A tryptophan sits in one strand of the target, a DUF2513 domain-containing protein from Halomonadaceae, at a site it shares with two phenylalanines and an acidic helix and loop. The design facing this site is a 67-residue minibinder. Every structure and binding effect here is predicted by a model, and none is an experimental finding.

Target sequence: MLDPAYLKSLLTLINDKHYTGMHAADLADELAPESEAPIEFTEAGHKFKYHMDEARQAGLIRQRDKPSADGWGLFVSVDGHWSFTCVALVLTPVGGEFLEELNKPKGIERLKNGLRSVGAAAGTEALKFGVAEVLKAATSGSV

Starting binder: SLPFRRRYRKVVLINPNGEEVYFYIDRKGYLYQVDKDAETPDPASKVYPLEEAQEKYPNYQIYHVPQ

Modelled complex:
């Protein structure tokens, strides 16, 4: 299940490197630090992959040098093991605006409300709708 | 810093004819070309990122070699 606070932390870490780009391995060191098992065999590793996949699918992050690429720097071999690649990640303009809204006092609550309203049937679309609701409120906000 | 097996993973690229090319890959996605039996990368054997290898070996599938 999507964790809004985890997503905010993920976007914040990428934003801290918005000129040089953030590498997926460095993100993993912060968000899914190594344990006794390889990252692909840990719950923390799969939580990390889930949120990176969701962020990419929702158009919040991109490769700095290949904006249209679908990936975010994880290669999964045919036998299911992971390797991180040398791509540099940045926030998209939408991702940056969304992070700004999440940093506001009720930003996480607004995202939670948006996610709750679409329900489980939205699947990979849930975050897209939640982002759209958060940004829609921001653009219509008069105060 | 991480132990060696966390800093490097061994990979093999295999084409449909069974031809093999071996590398270590570091955490940043750079390849170190090695012989099949190599147990460590040599820093001087660093070649290119994985993405470039996919261009050079387009018919190859990538597997991790157990360590």
């Amino acid at each position: 299940m999507l964790d809004p606070a985890y997503l905010k932390s993920l976007l914040t870490l990428i934003n801290d490197k918005h000129y040089t780009g953030m590498h997926a391995a460095d993100l993993a060191d912060e968000l899914a630090p190594e344990s006794e098992a390889p990252i692909e065999f840990t719950e923390a590793g799969h939580k990390f992959k889930y949120h990176m996949d969701e962020a990419r699918q929702a158009g919040l992050i991109r490769q700095r040098d290949k904006p249209s690429a679908d990936g975010w720097g994880l290669f999964v071999s045919v036998d299911g093991h992971w390797s991180f690649t040398c791509v540099a990640l940045v926030l998209t303009p939408v991702g940056g605006e969304f992070l700004e809204e999440l940093n506001k006092p009720k930003g996480i609550e607004r995202l939670k409300n948006g996610l709750r309203s679409v329900g489980a049937a939205a699947g990979t679309e849930a975050l897209k709708f939640g982002v759209a609701e958060v940004l829609k409120a921001a653009t219509s906000g008069s105060v | 810093s991480l132990p060696f097996r966390r800093r490097y993973r061994k990979v093999v690229l295999i084409n449909p004819n069974g031809e093999e090319v071996y590398f270590y890959i570091d955490r940043k996605g750079y390849l170190y070309q090695v012989d099949k039996d190599a147990e460590t990368p040599d820093p001087a054997s660093k070649v290119y990122p994985l993405e470039e290898a996919q261009e050079k070996y387009p018919n190859y599938q990538i597997y991790h070699v157990p360590q």

The starting binder pairs its backbone with the target's at two places, Gly29 with target Phe84 and Ile62 with target Val78. Its Arg6, Arg9, Arg27 and Lys28 form salt bridges with the target's acidic residues. All mutations are in the binder, and each mutant is built on and compared with the running best, initially the starting design.

Here's what Leu31 to Trp does to this binder: it lowers predicted affinity. Leu31 lies in the third strand and has no steady contact with the target, and the mutant cannot be placed with confidence. The contacts offer no explanation, though the bulky ring may disturb the binder's own packing. Leu31 stays.

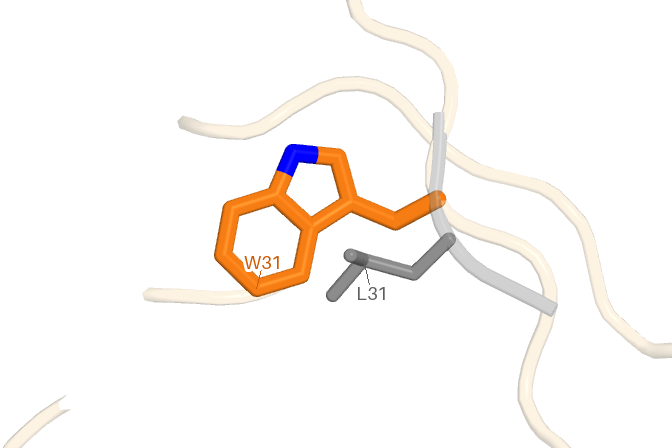
Leu31 to Trp, with no target residue near enough to draw; close-ups show the old side chain in gray, the new one in orange and target residues in blue. The close-ups each come from a single predicted structure, whose polar contacts are dashed; the discussion ignores those that don't recur across predictions.

The likely effect of Arg6 to Lys is that binding gets neither stronger nor weaker. From its loop, Arg6 forms a salt bridge with target Glu34 and hydrogen bonds to the backbone of target Ser35 and Glu36. Lysine keeps only the Ser35 bond, while binder Lys28 gains a backbone hydrogen bond to target His23. Arginine's extra contacts seem to add little, but the running best is unchanged.

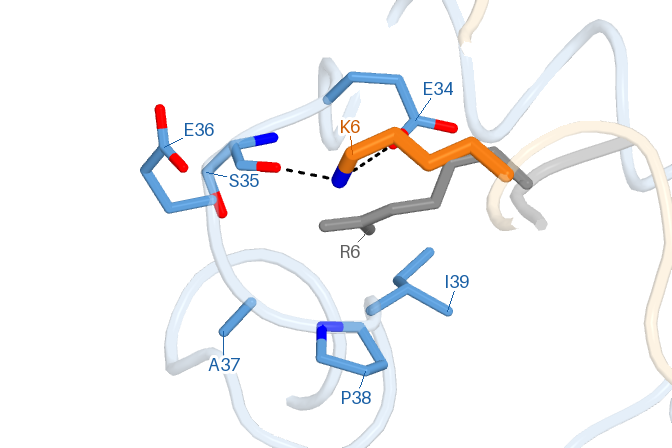
Arg6 to Lys beside target Glu34, Ser35 and Glu36.

In the model, Lys28 to Trp appears to be neutral. This loop residue gives up its salt bridge with target Asp26 and instead rests against target His23, keeping its backbone bond to target Cys86. Ring packing may roughly repay the lost charge pair. The mutation is not carried forward.

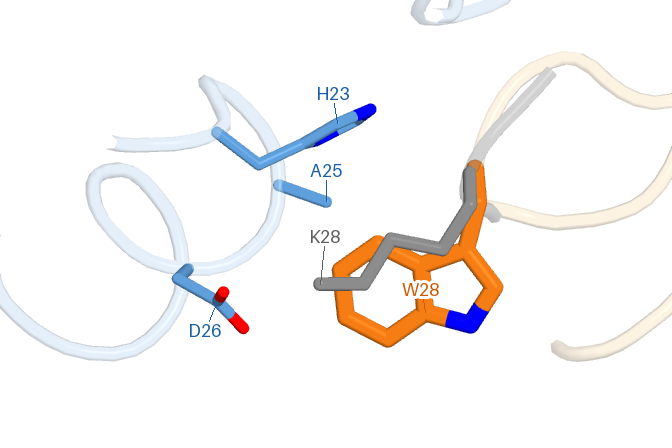
Lys28 to Trp with target His23, Ala25 and Asp26.

Arg27 to Asn seems to diminish predicted affinity. Arg27, in the same loop, lies against target Ala25, hydrogen bonds to its backbone and forms salt bridges with target Asp29 and Glu34. The mutant has no reliable placement, so its contacts are unknown, but a short, neutral amide is probably a poor substitute for a long cation among these acids. Arg27 stays.

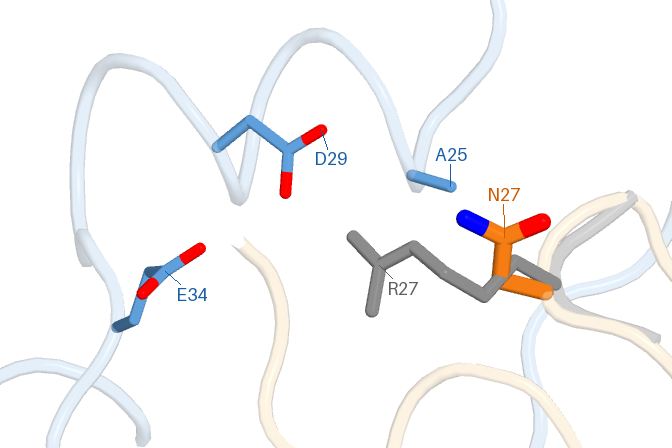
Arg27 to Asn near target Ala25, Asp29 and Glu34.

Here's what Ile62 to Val does: it leaves predicted affinity about where it was. Both side chains reach from the fifth strand to target Phe75. With valine, the backbone bond to target Val78 drops out, as does the contact of binder Ile25 with target Ser83. Retaining a hydrophobic partner for the phenylalanine may be enough to hold level. The running best keeps isoleucine.

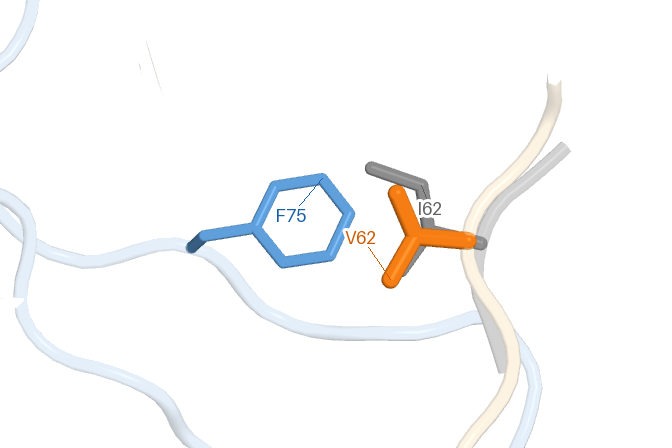
Ile62 to Val against target Phe75.

The likely effect of Lys28 to Ile together with Ile62 to Gln is that binding gets weaker. The model cannot settle on a bound arrangement. The first mutation removes the charge that paired with target Asp26, and the second puts a polar amide where a hydrocarbon met target Phe75. Either or both could be responsible, and neither is kept.

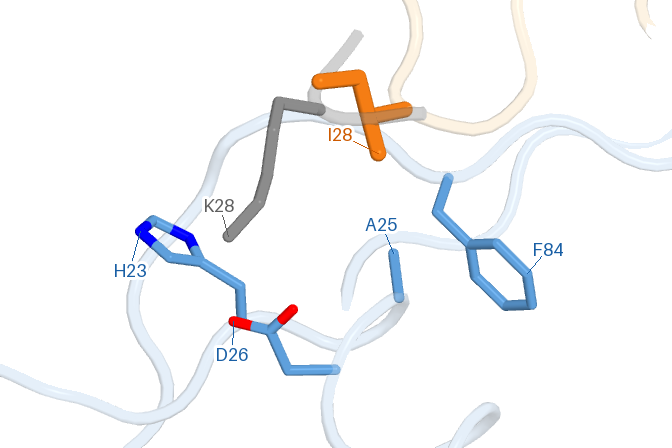
Lys28 to Ile with target His23, Ala25, Asp26 and Phe84.

By the prediction, Asp26 to Gly appears to be neutral. The binder's Asp26, in its second strand, only grazes target Phe84, so there is little direct contact to lose. The mutant's placement is uncertain, however, which makes this weak evidence that glycine is tolerated. The aspartate stays.

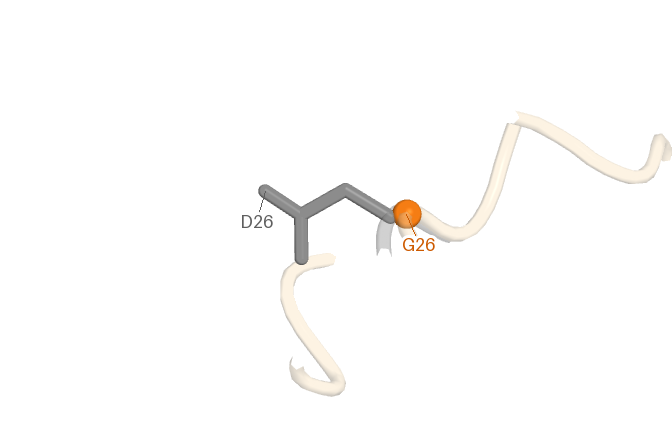
Binder Asp26 to Gly, with no target residue close enough to be drawn.

Lys28 to Tyr seems to enhance predicted affinity. In place of lysine's salt bridge, tyrosine hydrogen bonds to target Asp26 and lies across target His23, Ala25 and Asp26, while its backbone bonds to His23. Binder Ile25 and His64 lose their contacts with target Ser83. Tryptophan here packed against the histidine without a gain, so the advantage plausibly comes from a ring that both fits this patch and carries a hydroxyl for the aspartate. This mutant becomes the running best.

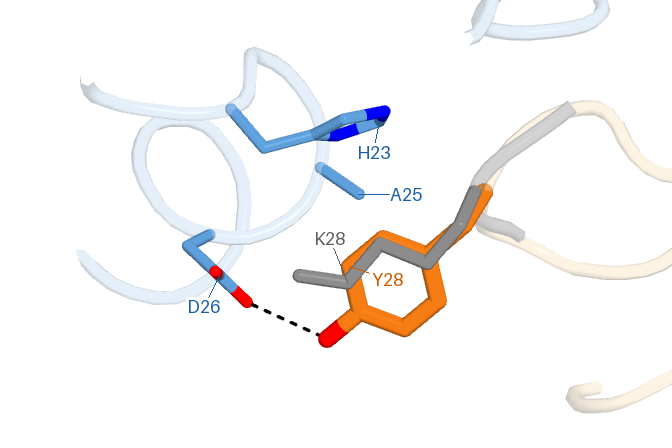
Lys28 to Tyr among target His23, Ala25 and Asp26.

Here's what Val11 to Tyr, combined with Glu51 to Asp, does to this binder: it raises predicted affinity. Val11, in the first strand, has no lasting contact with the target. Tyrosine reaches target Phe75, Ser77 and Ser83, and hydrogen bonds to Ser83 and the backbone of target Trp82. In the binder's helix, Glu51 pairs with target Lys66 in the running best, whereas the shorter Asp51 sits against target Thr85.

Elsewhere, binder Arg5 takes over from Arg6 in bonding to the backbone of target Glu36, Arg6 settles against target Glu34, Ile25 regains target Ser83, and His64 loses its bond to target Ser77. The tyrosine's new surface is a tempting explanation, but the two mutations are not tested apart. Both enter the running best.

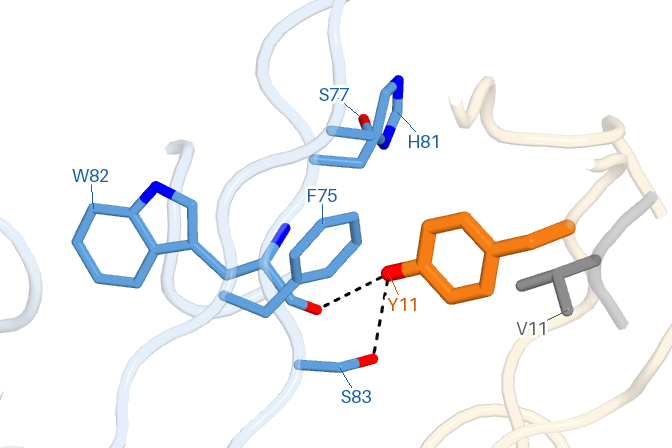
Val11 to Tyr facing target Phe75, Ser77, His81, Trp82 and Ser83.

The likely effect of Asp51 to Thr is that binding stays much the same. Threonine rests on target Thr85 just as aspartate does, suggesting that this helix position does not depend on a negative charge. Asp51 remains.

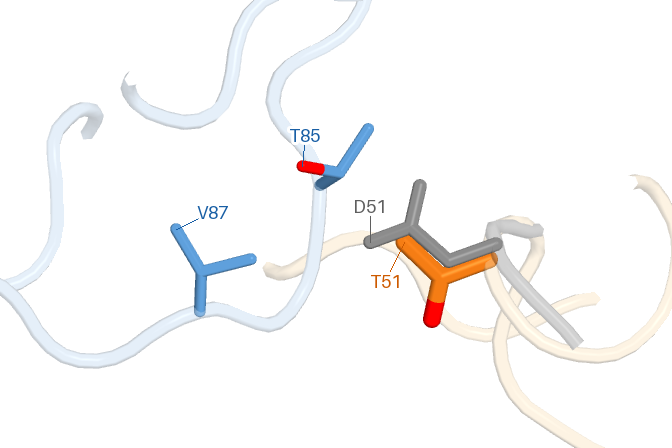
Asp51 to Thr beside target Thr85 and Val87.

According to the model, Gly29 to Ser appears to compromise binding severely. Gly29, in the third strand, forms a backbone hydrogen bond with target Phe84, and the serine mutant yields no trustworthy pose. Where backbones approach this closely there may be no room for even a small side chain, or the binder may need a conformation that glycine adopts most easily. Gly29 stays.

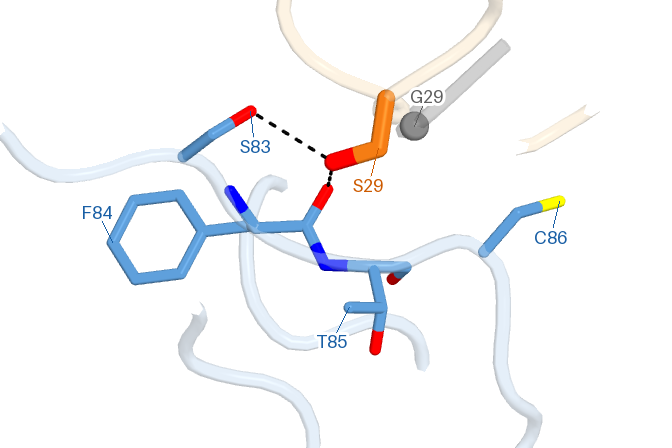
Gly29 to Ser alongside target Ser83, Phe84, Thr85 and Cys86.

Tyr63 to Gly seems to diminish predicted affinity sharply. Tyr63 extends from the fifth strand to cover target Val78 and Asp79, and without it the binder is not confidently docked. Glycine removes that cover and also favors strand structure poorly, so it may loosen the neighboring backbone pairing too. Tyr63 is retained.

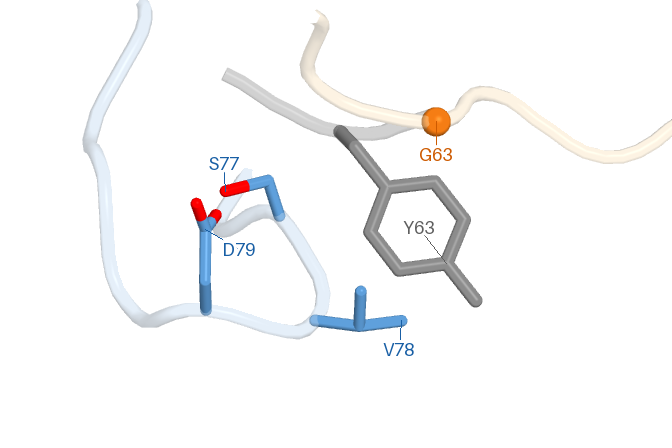
Tyr63 to Gly near target Ser77, Val78 and Asp79.

Here's what Tyr28 to Ser, paired with Asp51 to Ser, does: it lowers predicted affinity by a wide margin. Ser28 loses the tyrosine's contacts with target His23, Ala25 and Asp26 and its backbone bond to target Cys86, merely brushing target Thr85 and Cys86. Ser51 no longer holds target Thr85, and binder Arg5 lets go of target Glu36. Both serines look too small for their surfaces, though the loss cannot be divided between them. Neither is kept.

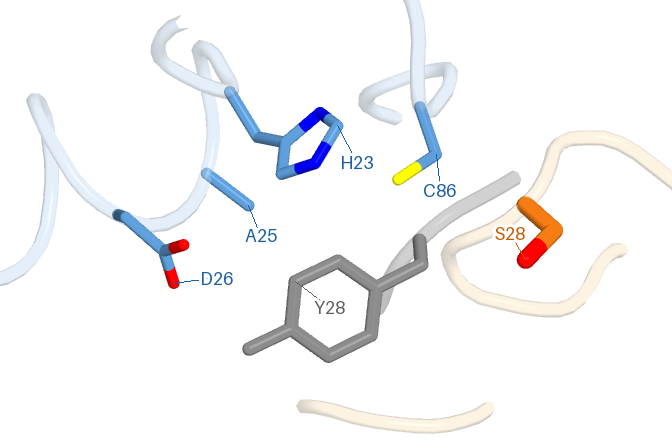
Tyr28 to Ser with target His23, Ala25, Asp26 and Cys86.

The likely effect of Tyr11 to Trp is that binding gets weaker. Tryptophan still touches target Phe75, Ser77 and Ser83 and adds packing on target His81 and Trp82, but tyrosine's hydrogen bonds to Trp82 and Ser83 are gone. Binder Arg5, Ile25 and Arg27 also lose contacts with target Glu36, Ser83 and Asp26, respectively. A well-placed hydroxyl appears to be worth more here than a larger ring. Tyr11 stays.

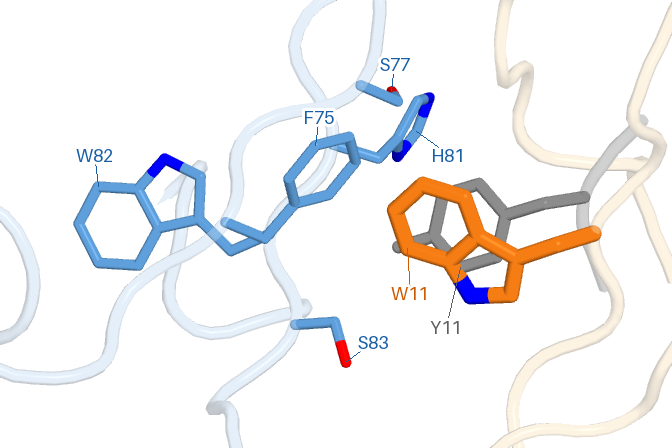
Tyr11 to Trp amid target Phe75, Ser77, His81, Trp82 and Ser83.

In the prediction, Ile62 to Trp appears to boost binding. Tryptophan keeps the same partners, packing against target Phe75 and bonding through its backbone to target Val78. Meanwhile binder Tyr11 comes off Phe75, and Arg27 loses its salt bridge with target Asp26. These contacts do not account for the gain by themselves, but the broad indole may cover the phenylalanine better than isoleucine or valine can. Trp62 joins the running best.

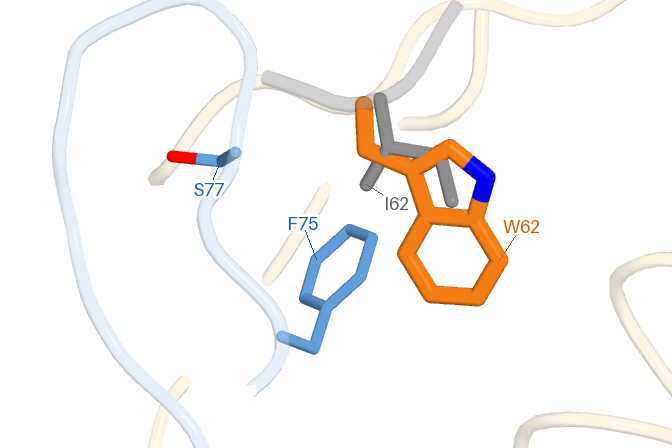
Ile62 to Trp next to target Phe75 and Ser77.

Arg9 to Ile seems to diminish predicted affinity. From the first strand, Arg9 forms a salt bridge with target Glu40 and a hydrogen bond to the backbone of target Trp82. Isoleucine can make neither and only skims target Trp82 and Ser83. Binder Tyr11 also loses its bond to Trp82 and Arg6 leaves target Glu34, although Arg27 recovers target Asp26. The arginine probably helps hold its neighbors in position, and it stays.

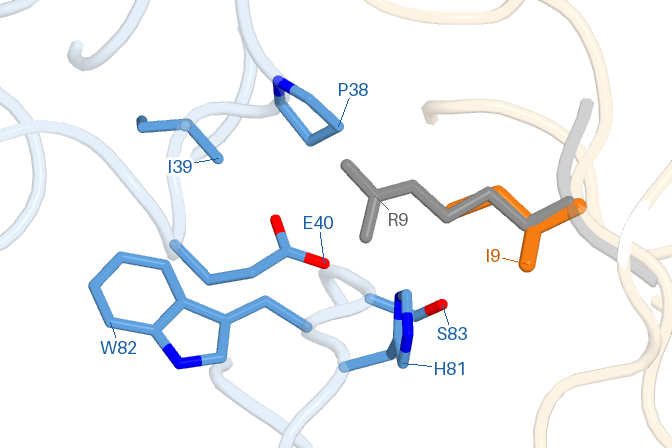
Arg9 to Ile near target Glu40, Trp82 and Ser83.

Here's what Arg6 to Ile does to this binder: it keeps predicted affinity essentially unchanged. Isoleucine still leans on target Glu34 but cannot form the salt bridge. As with lysine earlier, that loss costs little, perhaps because a charge pair between loops is weakened by surrounding water. The running best keeps Arg6.

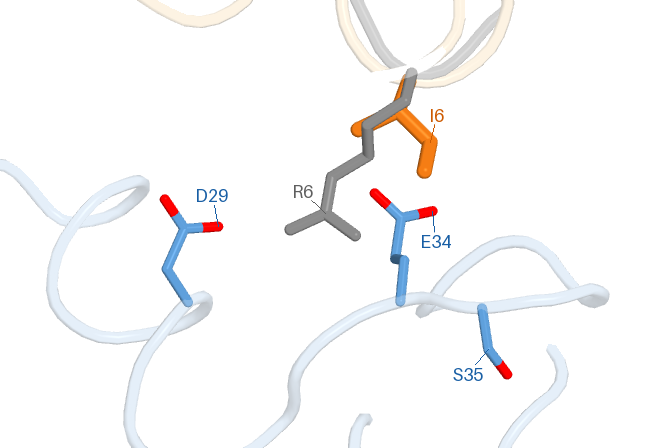
Arg6 to Ile with target Asp29, Glu34 and Ser35.

The best design overall carries Val11 to Tyr, Lys28 to Tyr, Glu51 to Asp and Ile62 to Trp. It is predicted to bind far better than the start, with a confidently modelled interface in which Asp51 now pairs with target Lys66.

Final binder: SLPFRRRYRKYVLINPNGEEVYFYIDRYGYLYQVDKDAETPDPASKVYPLDEAQEKYPNYQWYHVPQ

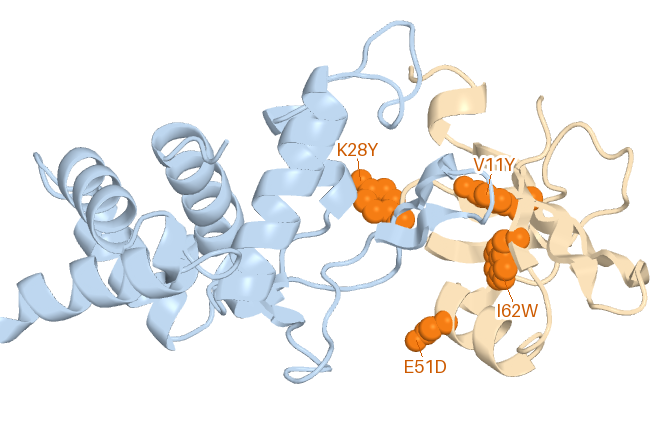
The whole final complex, with the target in pale blue, the binder in pale orange and side chains that differ from the start as orange spheres.

For this target, the predictions favor aromatic side chains arranged around close backbone pairing. Binder position 29 does best as glycine against target Phe84. Position 28 favors tyrosine, which packs on target His23 and Ala25 and hydrogen bonds to target Asp26, and position 11 favors tyrosine for its bonds to target Trp82 and Ser83. Tryptophan suits position 62 over target Phe75, and tyrosine suits position 63 over target Val78 and Asp79. Arginine is favored at 9, facing target Glu40, and at 27, facing target Asp29, while position 6 accepts lysine or isoleucine and position 51 accepts threonine.

The predictions argue against adding even a serine side chain at 29, stripping the ring from 63, replacing the arginines at 9 and 27 with short neutral residues, or putting tryptophan at 11 or 31. They also disfavor serines at both 28 and 51, and isoleucine at 28 combined with glutamine at 62.